# Tuning an antibody against a TusA-related sulfurtransferase

How can an antibody cover a surface where oily side chains lie among charges and exposed backbone? Burying nonpolar atoms is favorable, but each polar group that loses its water needs a new partner. This is the problem posed by our target, a TusA-related sulfurtransferase from Proteinivoraceae.

Target sequence: MRKLDARGLACPEPLLMFKRELDLGGSFQLTVDSNVAKENISRFCNSKGVKYQLEEEGAEYTFKVGS

The binder is an antibody Fv, made of heavy-chain (HC) and light-chain (LC) variable domains.

Starting sequences: VH: QVQLVQSGAEVKKPGSSVKVSCKASGGTLSDAIIGWVRQAPGQGLEWVGSVLIRLNRANYARKFQGRVTITADKSSNIAYMELTSLRFEDTAVYYCARGEHSETDGVIRYSVYALAVWGQGTTVTVSS VL: QSALTQPPSASGSPGQSVTISCTGTYNDKRFVSRVSWYQQHAGKVPKLMIFEANKRPSGVPDRFSGSKSGNTASLTVSGLQAEDEADYYCSSVDSEKSEIVFGGGTKLTVL

Predicted starting complex, target first:
């Protein structure tokens, strides 16, 4: 599983990373550390029917896709 | 182990351009953020810009906006920084550096804020 | 204007502990949690000593430690040795601008 770290990146970079990894296919996870980034990725996934798991640890949010 | 090897020293005239290369060996650039940091003689470290290679997106410090271009060629494992309209105050050592985490289980995480691997530096001297 | 403020110098005798501060001016609470520390000996390239405020890369002695409190990150060098004499830089990320920020550096002298 690919593990990507998008903490510290400003909008729209975390969502763009997520979209690119989704387009590559297979399983991956992506970690963000802002509520805005978390909400943007969640809205994208919900609107496109992308299945994901979301884990929260402290102020960090990890999206897991494809596993 | 990833290593970064930079191109050699350059002497340039004011108003000209310089393009510094940074080649990765022992690994690939495709999963990295490559930052460029400079240090003028007797001065501290100053961030110039970075490229998030996965997105092919660069970010530049405001003072360099319009004069700097940071790119990468994934097939050759080389990143570049080009600085144009050179001024006397651009005289510095220019470092490339790669963001990554060291983890005990061997998983590498790339991070914009932890520059774990540094090139040897490229001295750029601007003089007339 | 630097977003990270360090004292310009610090000193200690061999065997003592020295703490170097790095104070942020941003309102991003995670700014301090993203602090990295770099050691630079004269004429050498910087070396990552601490990342994510308190994590050590492999090969960095455990006498180098990092901590955070409020808007301040700190590097503590315990059991000070002559080879610890160097410049130390803190760094973090401004997440609103996707910018890496360096402090002005601290020259550590071993007396």
């Amino acid at each position: 599983m690919r593990k990507l770290d998008a903490r510290g990146l400003a909008c729209p970079e975390p969502l763009l990373m997520f979209k690119r990894e989704l387009d590559l296919g297979g399983s991956f996870q992506l970690t963000v550390d802002s509520n805005v980034a978390k909400e943007n990725i969640s809205r994208f996934c919900n609107s496109k029917g992308v299945k994901y798991q979301l884990e929260e640890e402290g102020a960090e949010y990890t999206f897991k896709v494809g596993s | 182990q990833v290593q970064l090897v930079q191109s050699g020293a350059e002497v340039k005239k004011p108003g000209s351009s310089v393009k510094v290369s940074c080649k990765a060996s022992g690994g690939t650039l495709s999963d990295a953020i490559i930052g460029w940091v400079r240090q003028a003689p007797g001065q501290g470290l100053e961030w110039v810009g970075s490229v998030l290679i996965r997105l092919n997106r660069a970010n530049y410090a405001r003072k360099f906006q319009g004069r700097v271009t940071i790119t990468a060629d994934k097939s050759s494992n080389i990143a570049y920084m080009e600085l144009t309209s050179l001024r006397f105050e651009d005289t510095a050592v220019y470092y490339c550096a790669r963001g990554e985490h060291s983890e005990t289980d061997g998983v590498i995480r790339y991070s914009v804020y932890a520059l774990a691997v540094w090139g040897q530096g490229t001295t750029v001297t601007v003089s007339s | 204007q630097s977003a990270l403020t360090q004292p310009p110098s610090a000193s200690g005798s061999p065997g003592q502990s020295v703490t170097i501060s790095c104070t942020g001016t941003y309102n991003d609470k995670r700014f301090v949690s993203r602090v990295s520390w770099y050691q630079q000996h004269a004429g050498k390239v910087p070396k990552l000593m601490i990342f994510e405020a308190n994590k050590r890369p492999s090969g960095v002695p455990d006498r180098f430690s990092g901590s955070k409190s409020g808007n301040t990150a700190s590097l503590t060098v315990s059991g000070l040795q002559a080879e610890d004499e160097a410049d130390y830089y803190c760094s973090s990320v401004d997440s609103e601008k996707s910018e890496i920020v360096f402090g002005g550096g601290t020259k550590l002298t071993v007396l």

Numbering runs sequentially along each chain, without an antibody numbering scheme. Antibody residues carry HC or LC, and residues without either label belong to the target. The site spans a strand (Lys3 to Asp5), a loop (Arg7 to Pro12), a helix face (Glu13, Leu16, Met17 and Arg20) and a second loop bearing Asp33.

However plausible they look, all structures and binding effects here are computed, not measured. Each mutant is compared with the parent sequence, meaning the best design up to that point.

## 1. HC S111N

HC Ser111, in CDR-H3, only grazes target Asp5. What is modeled here is its replacement by asparagine, and it appears to impair binding.

The mutant has no reliable bound structure, and so faint an original contact does not explain the loss. The parent sequence stays.

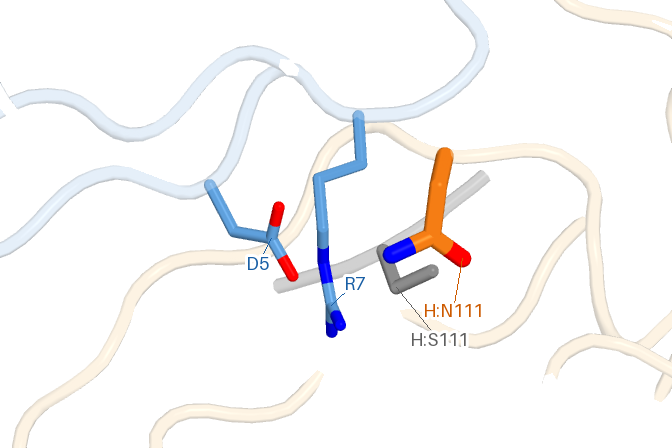
HC S111N beside target Asp5 and Arg7, with the old side chain gray, the new one orange and target residues blue. Here and below, any dashes link polar atoms that lie close in one sampled model; some don't hold up in repeat predictions, and the text doesn't count them.

## 2. HC L52F

HC Leu52, in CDR-H2, rests against target Met17. Following mutation to phenylalanine, the target is expected to be bound worse than by the parent sequence.

No dependable placement emerges. The larger, rigid ring may fit poorly among its present neighbors, and the mutation is set aside.

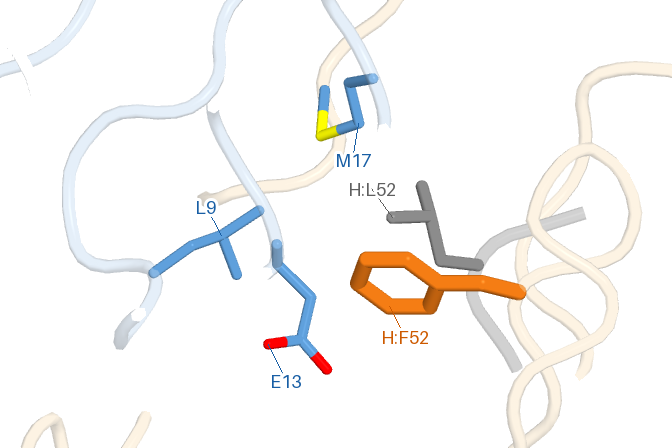
HC L52F with target Leu9, Glu13 and Met17.

## 3. HC L29F, HC R54M and LC S95Q

HC Leu29, in CDR-H1, has no lasting target contact. HC Arg54, in CDR-H2, forms a salt bridge with Glu21 and a backbone hydrogen bond to Arg20, but lies near the similarly charged Arg2. LC Ser95, in CDR-L3, touches Gly8. It is the triple mutant that is assessed, and its predicted binding is stronger than that of the parent sequence.

HC Met54 lies against Met17 and Arg20, plausibly trading mixed electrostatics for nonpolar contact. LC Gln95 still touches Gly8 and reaches far enough to hydrogen-bond with Asp33 and the Leu9 backbone. HC Phe29 stays off the target. Their contributions cannot be separated, and all three are carried forward.

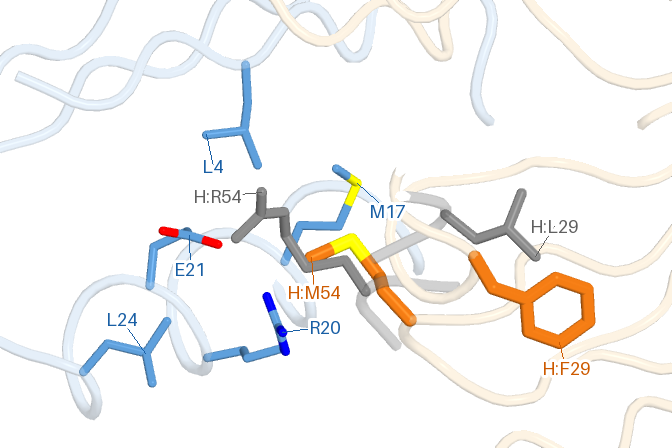
HC R54M and HC L29F, with target residues including Met17, Arg20 and Glu21.

## 4. HC N56D and LC Q95T

HC Asn56, in CDR-H2, has no regular target partner, while LC Gln95 hydrogen-bonds to Leu9 and Asp33. With these two mutations, the modeled complex holds about as well as before.

HC Asp56 finds no partner either, and the shorter LC Thr95 keeps only the Gly8 contact. The glutamine's hydrogen bonds may therefore be worth little overall, unless the aspartate offsets their loss. Neither mutation is kept.

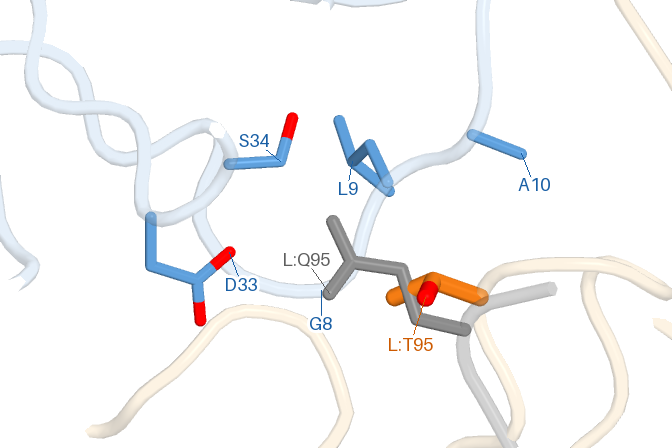
LC Q95T with target Gly8, Leu9, Ala10, Asp33 and Ser34.

## 5. HC S111N and LC V93Y

HC Ser111 now skims Asp5 and Arg7, and LC Val93, in CDR-L3, sits against Gly8. Asparagine and tyrosine are modeled in their places, and they appear to enhance binding.

LC Tyr93 keeps the Gly8 contact and adds a hydrogen bond to its backbone, which glycine leaves accessible. HC Asn111 remains marginal. Tyrosine is the likelier contributor, given mutant 1, but it is not tested alone. Both mutations enter the parent sequence.

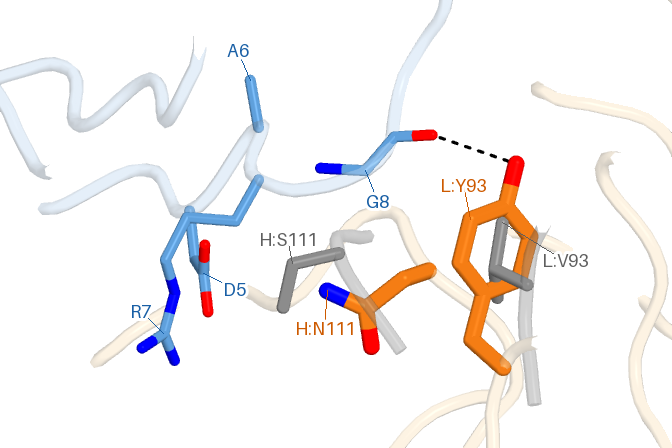
HC S111N and LC V93Y along target Asp5 to Gly8.

## 6. HC L55Y and HC I108T

HC Leu55, in CDR-H2, nestles among Glu13, Leu16 and Met17. HC Ile108, in CDR-H3, touches Leu4 and pairs its backbone with those of Lys3 and Asp5. Following these mutations, the target is predicted to be bound far worse.

The bound arrangement is uncertain. Tyrosine may crowd the helix, while threonine offers Leu4 less nonpolar surface. Both are dropped.

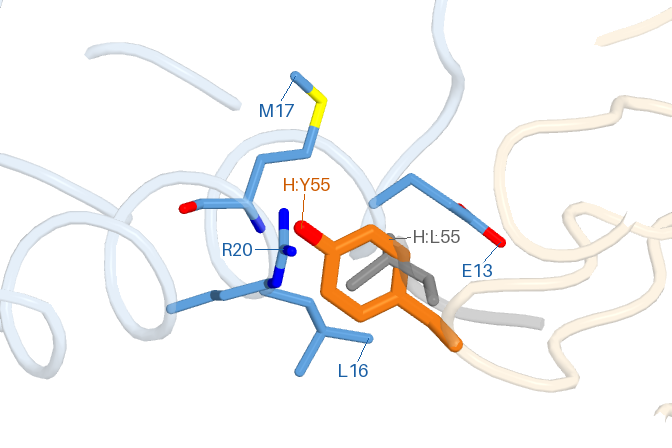
HC L55Y with target Glu13, Leu16, Met17 and Arg20.

## 7. HC N59R, HC V107R and HC R109N

HC Asn59, in CDR-H2, lightly brushes Glu13. In CDR-H3, HC Val107 leans on Lys3 and HC Arg109 on Asp5. This triple mutant is assessed, and its computed binding is weaker than that of the parent sequence.

HC Arg59 gains a salt bridge to Glu13, but HC Arg107 loses hold of the target, HC Asn109 scarcely reaches Asp5, and HC Ile108 leaves Leu4. A looser grip on the strand probably outweighs the new ion pair. The parent sequence is unchanged.

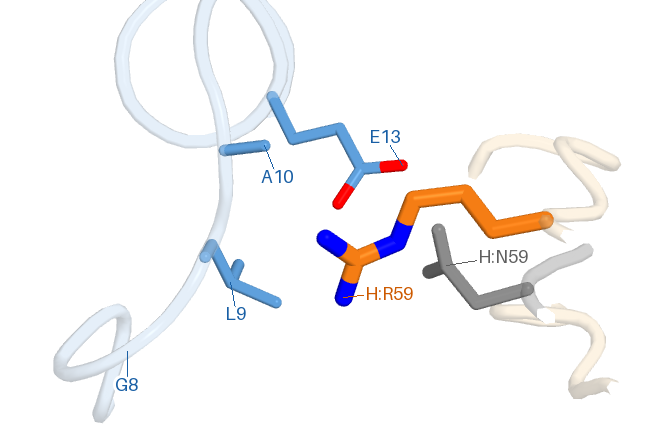
HC N59R with target Gly8, Leu9, Ala10 and Glu13.

## 8. HC L55M and LC Y93L

HC Leu55 contacts Glu13, Leu16 and Met17, and LC Tyr93 hydrogen-bonds to the Gly8 backbone. Owing to the two mutations, the modeled complex weakens greatly.

There is no trustworthy structure to inspect. A leucine side chain cannot supply tyrosine's hydrogen bond, and flexible methionine may fit the helix less snugly than branched leucine. Neither is adopted.

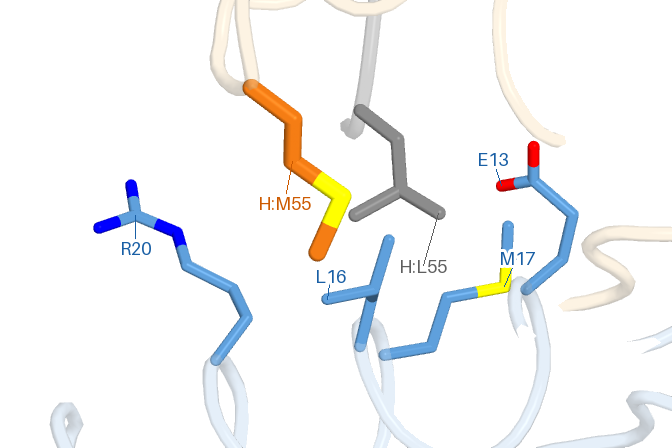
HC L55M with target Glu13, Leu16, Met17 and Arg20.

## 9. HC M54D, HC L55F and HC R57K

All three CDR-H2 positions face the helix: HC Met54 touches Met17 and Arg20, HC Leu55 covers Glu13, Leu16 and Met17, and HC Arg57 forms a salt bridge with Glu13. The mutations are modeled together, and they appear to impair binding severely.

The antibody shifts. HC Asp54 pairs with Arg20, HC Phe55 meets Leu16 and Arg20, and HC Lys57 lies against Pro12 instead of Glu13. Contacts appear elsewhere with Met17, Glu21 and Asp5, but HC Arg109 leaves Asp5, and LC Arg30 and LC Arg34 lose their bonds to Asp33. Reshaping one loop seems to disturb distant anchors, and the mutant is discarded.

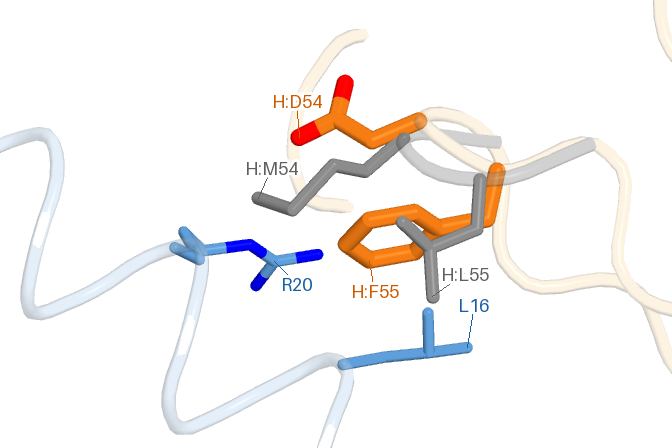
HC L55F and HC M54D near target Leu16 and Arg20, with the parent overlaid on the mutant's pose.

## 10. HC S102H

HC Ser102, in CDR-H3, makes no sustained target contact. Following mutation to histidine, the target is expected to be bound about as well as by the parent sequence.

HC His102 also stays clear of the target, which probably explains the tolerance, although HC Ile108 loses its Leu4 contact. Serine is retained.

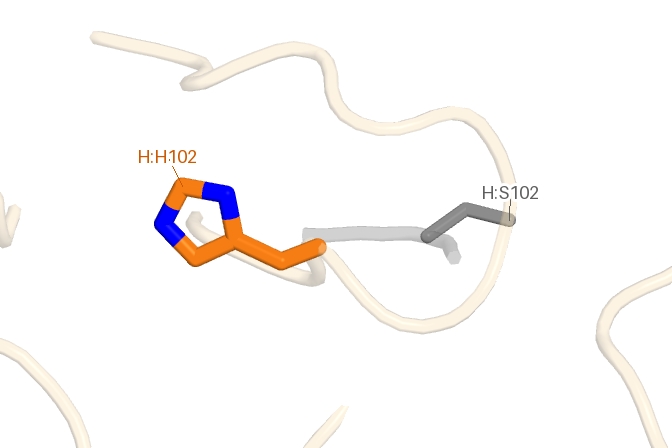
HC S102H, with no target residue near enough to draw.

## 11. HC S30G and HC L55E

HC Ser30, in CDR-H1, does not steadily engage the target, whereas HC Leu55 lies on Glu13, Leu16 and Met17. It is the double mutant that is assessed, and its predicted binding is far weaker.

No convincing complex results. Glutamate would put a negative charge beside Glu13 and against nonpolar side chains, a likely penalty, though glycine could also loosen CDR-H1. The parent sequence stands.

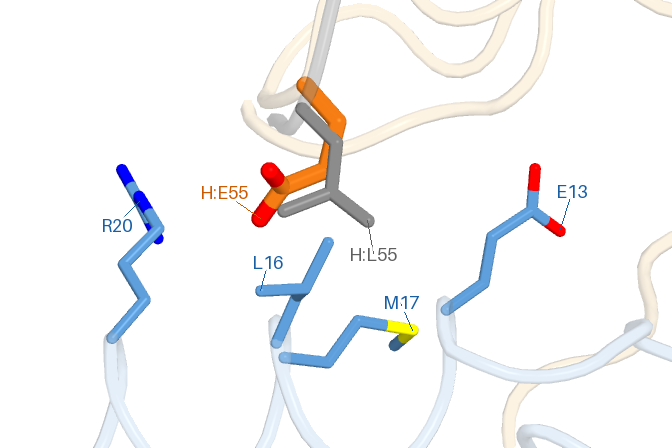
HC L55E laid onto the parent's pose, with target Glu13, Leu16, Met17 and Arg20.

## 12. HC S30Q, HC I108F and HC Y110M

HC Ser30 lacks a target partner, while HC Ile108 pairs with the target strand and touches Leu4. Its CDR-H3 neighbor HC Tyr110 bonds backbone to backbone with Asp5 and spans Leu4 and Met17. Owing to these mutations, the complex is predicted to weaken sharply.

Its geometry is unresolved. Backbone pairing presumably needs side chains that fit alongside it, and a change of shape can spoil that fit even when the replacements are hydrophobic. None is kept.

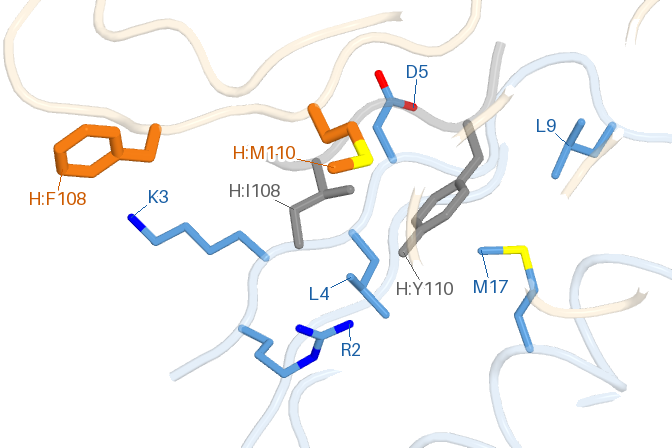
HC Y110M and HC I108F laid onto the parent's pose, with target Arg2 to Asp5, Leu9 and Met17.

## 13. HC L55K and HC R57E

HC Leu55 occupies the patch formed by Glu13, Leu16 and Met17, and HC Arg57 balances the charge of Glu13. What is modeled is a new charge at the first position and a reversed one at the second, and they appear to impair binding greatly.

The mutant cannot be placed with confidence. Lysine is probably costly to bury here, and glutamate would be expected to repel Glu13. Both are rejected.

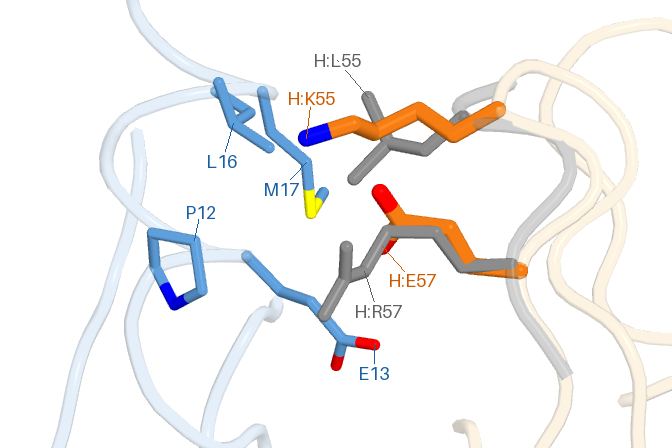
HC L55K and HC R57E laid onto the parent's pose, with target Pro12, Glu13, Leu16 and Met17.

## 14. HC Y110V and HC N111W

HC Tyr110 contacts Leu4, Met17 and the Asp5 backbone, while HC Asn111 just reaches Asp5 and Arg7. Following these mutations, the target is predicted to be bound much worse than by the parent sequence.

New contacts cannot be assigned reliably. Valine may be too short to bridge strand and helix, and tryptophan may lack room. The parent sequence remains.

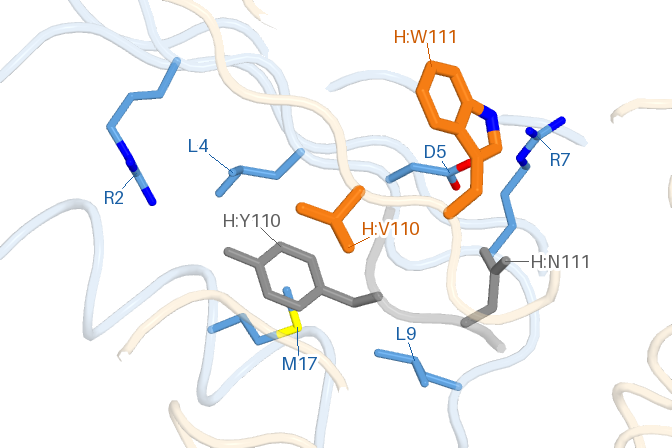
HC Y110V and HC N111W laid onto the parent's pose, with target residues including Leu4, Asp5, Arg7 and Met17.

## 15. HC L52F and HC R57H

HC Leu52 now rests on Glu13, the salt-bridge partner of HC Arg57. It is this CDR-H2 double mutant that is assessed, and its computed binding is stronger than that of the parent sequence.

HC Phe52 reaches Leu9 and Met17. HC His57 lies against Pro12, Glu13 and Leu16 and hydrogen-bonds to Glu13. Elsewhere, HC Arg109 gains a salt bridge to Asp5, and HC Val112 and LC Gln95 gain contacts with Leu9. In exchange, HC Ile108 and HC Tyr110 leave Leu4, and the latter loses its Asp5 backbone bond.

Since phenylalanine alone fares worse in mutant 2, its value seems to depend on context. The compact histidine may make room for it, or earlier mutations may matter. Both mutations are carried forward.

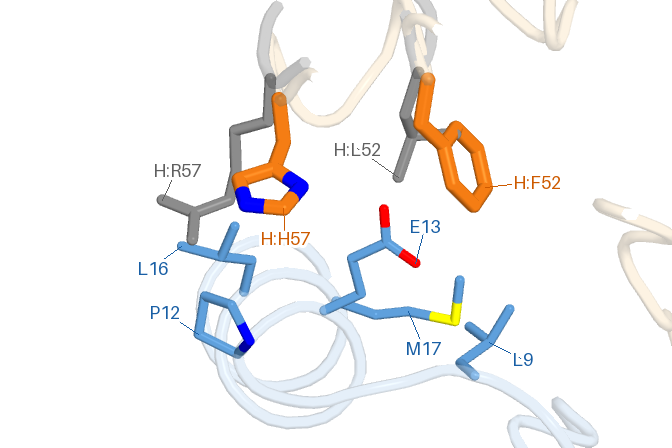
HC R57H and HC L52F near target Leu9, Pro12, Glu13, Leu16 and Met17, with the parent overlaid on the mutant's pose.

## 16. HC H101P

HC His101, in CDR-H3, has no persistent target contact. Owing to its mutation to proline, the modeled complex strengthens.

HC Pro101 does not engage the target either. However, HC Ile108 and HC Tyr110 regain Leu4 and HC Phe52 picks up Glu13, while HC His57 releases Glu13 and HC Val107 releases Asp5. Proline restricts backbone motion and may favor a loop shape that suits the strand. It joins the parent sequence.

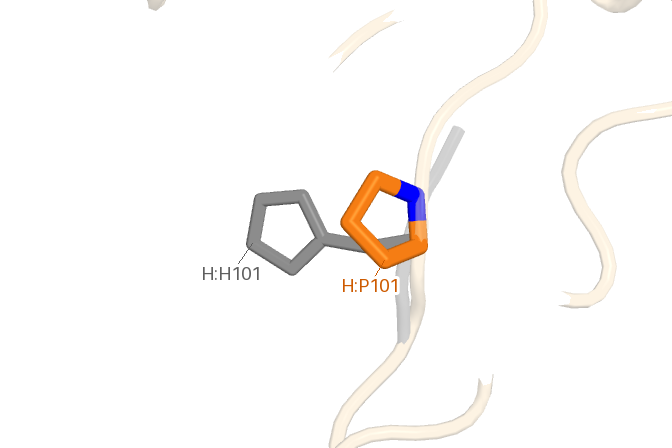
HC H101P, with no target residue close enough to show.

## 17. HC N59S and HC V107K

HC Asn59 now hydrogen-bonds to Glu13, and HC Val107 rests on Lys3. Serine and lysine are modeled at these positions, and they appear to impair binding severely.

The shorter HC Ser59 hardly reaches Glu13, while HC Lys107 touches Lys3 and Asp5. HC His57 recovers Glu13 and HC Val112 meets Leu9, but HC Phe52 loses Glu13, HC Met54 loses Met17 and HC Ile108 loses Leu4. The missing hydrogen bond and scattered packing losses may both contribute. Neither mutation is kept.

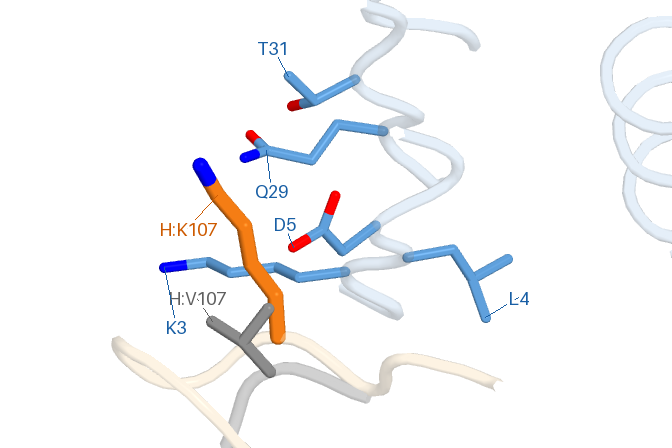
HC V107K with target Lys3, Leu4, Asp5, Gln29 and Thr31.

## The resulting design

Mutant 16 is the best overall, with a confidently modeled interface and predicted binding far better than at the start. It carries HC L29F, L52F, R54M, R57H, H101P and S111N, together with LC V93Y and S95Q.

Final sequences: VH: QVQLVQSGAEVKKPGSSVKVSCKASGGTFSDAIIGWVRQAPGQGLEWVGSVFIMLNHANYARKFQGRVTITADKSSNIAYMELTSLRFEDTAVYYCARGEPSETDGVIRYNVYALAVWGQGTTVTVSS VL: QSALTQPPSASGSPGQSVTISCTGTYNDKRFVSRVSWYQQHAGKVPKLMIFEANKRPSGVPDRFSGSKSGNTASLTVSGLQAEDEADYYCSSYDQEKSEIVFGGGTKLTVL

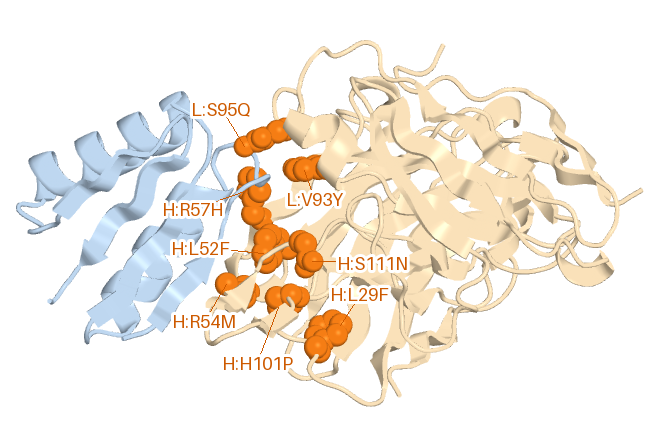
The whole final complex, with the target pale blue, the antibody pale orange and side chains that differ from the start as orange spheres.

## What this target wants

On the helix, the predictions favor closely fitted, largely uncharged side chains: HC Phe52, HC Met54 and HC Leu55 around Met17, and HC His57 against Pro12 and Leu16. The phenylalanine is favored only in a design that also has the histidine. Glu13 takes hydrogen bonds from HC Asn59 and HC Tyr113.

Along the strand, they favor backbone pairing through HC Ile108 and HC Tyr110, whose branched and aromatic side chains cover Leu4. HC Val107 and the salt bridge from HC Arg109 to Asp5 complete this grip, which HC Pro101 seems to support indirectly. At the loops, LC Arg30 and LC Arg34 supply positive charge for Asp33, and LC Tyr93 ends up against Leu9 and Ala10. LC Gln95 adds hydrogen bonds that may be dispensable.

The predictions disfavor every mutant that replaces HC Leu55, HC Ile108 or HC Tyr110, and both mutants that replace HC Asn59 while making HC position 107 positive. Each carries several mutations, so individual blame is uncertain. Even so, the pattern favors preserving the fit to both strand and helix over adding a salt bridge at the expense of either.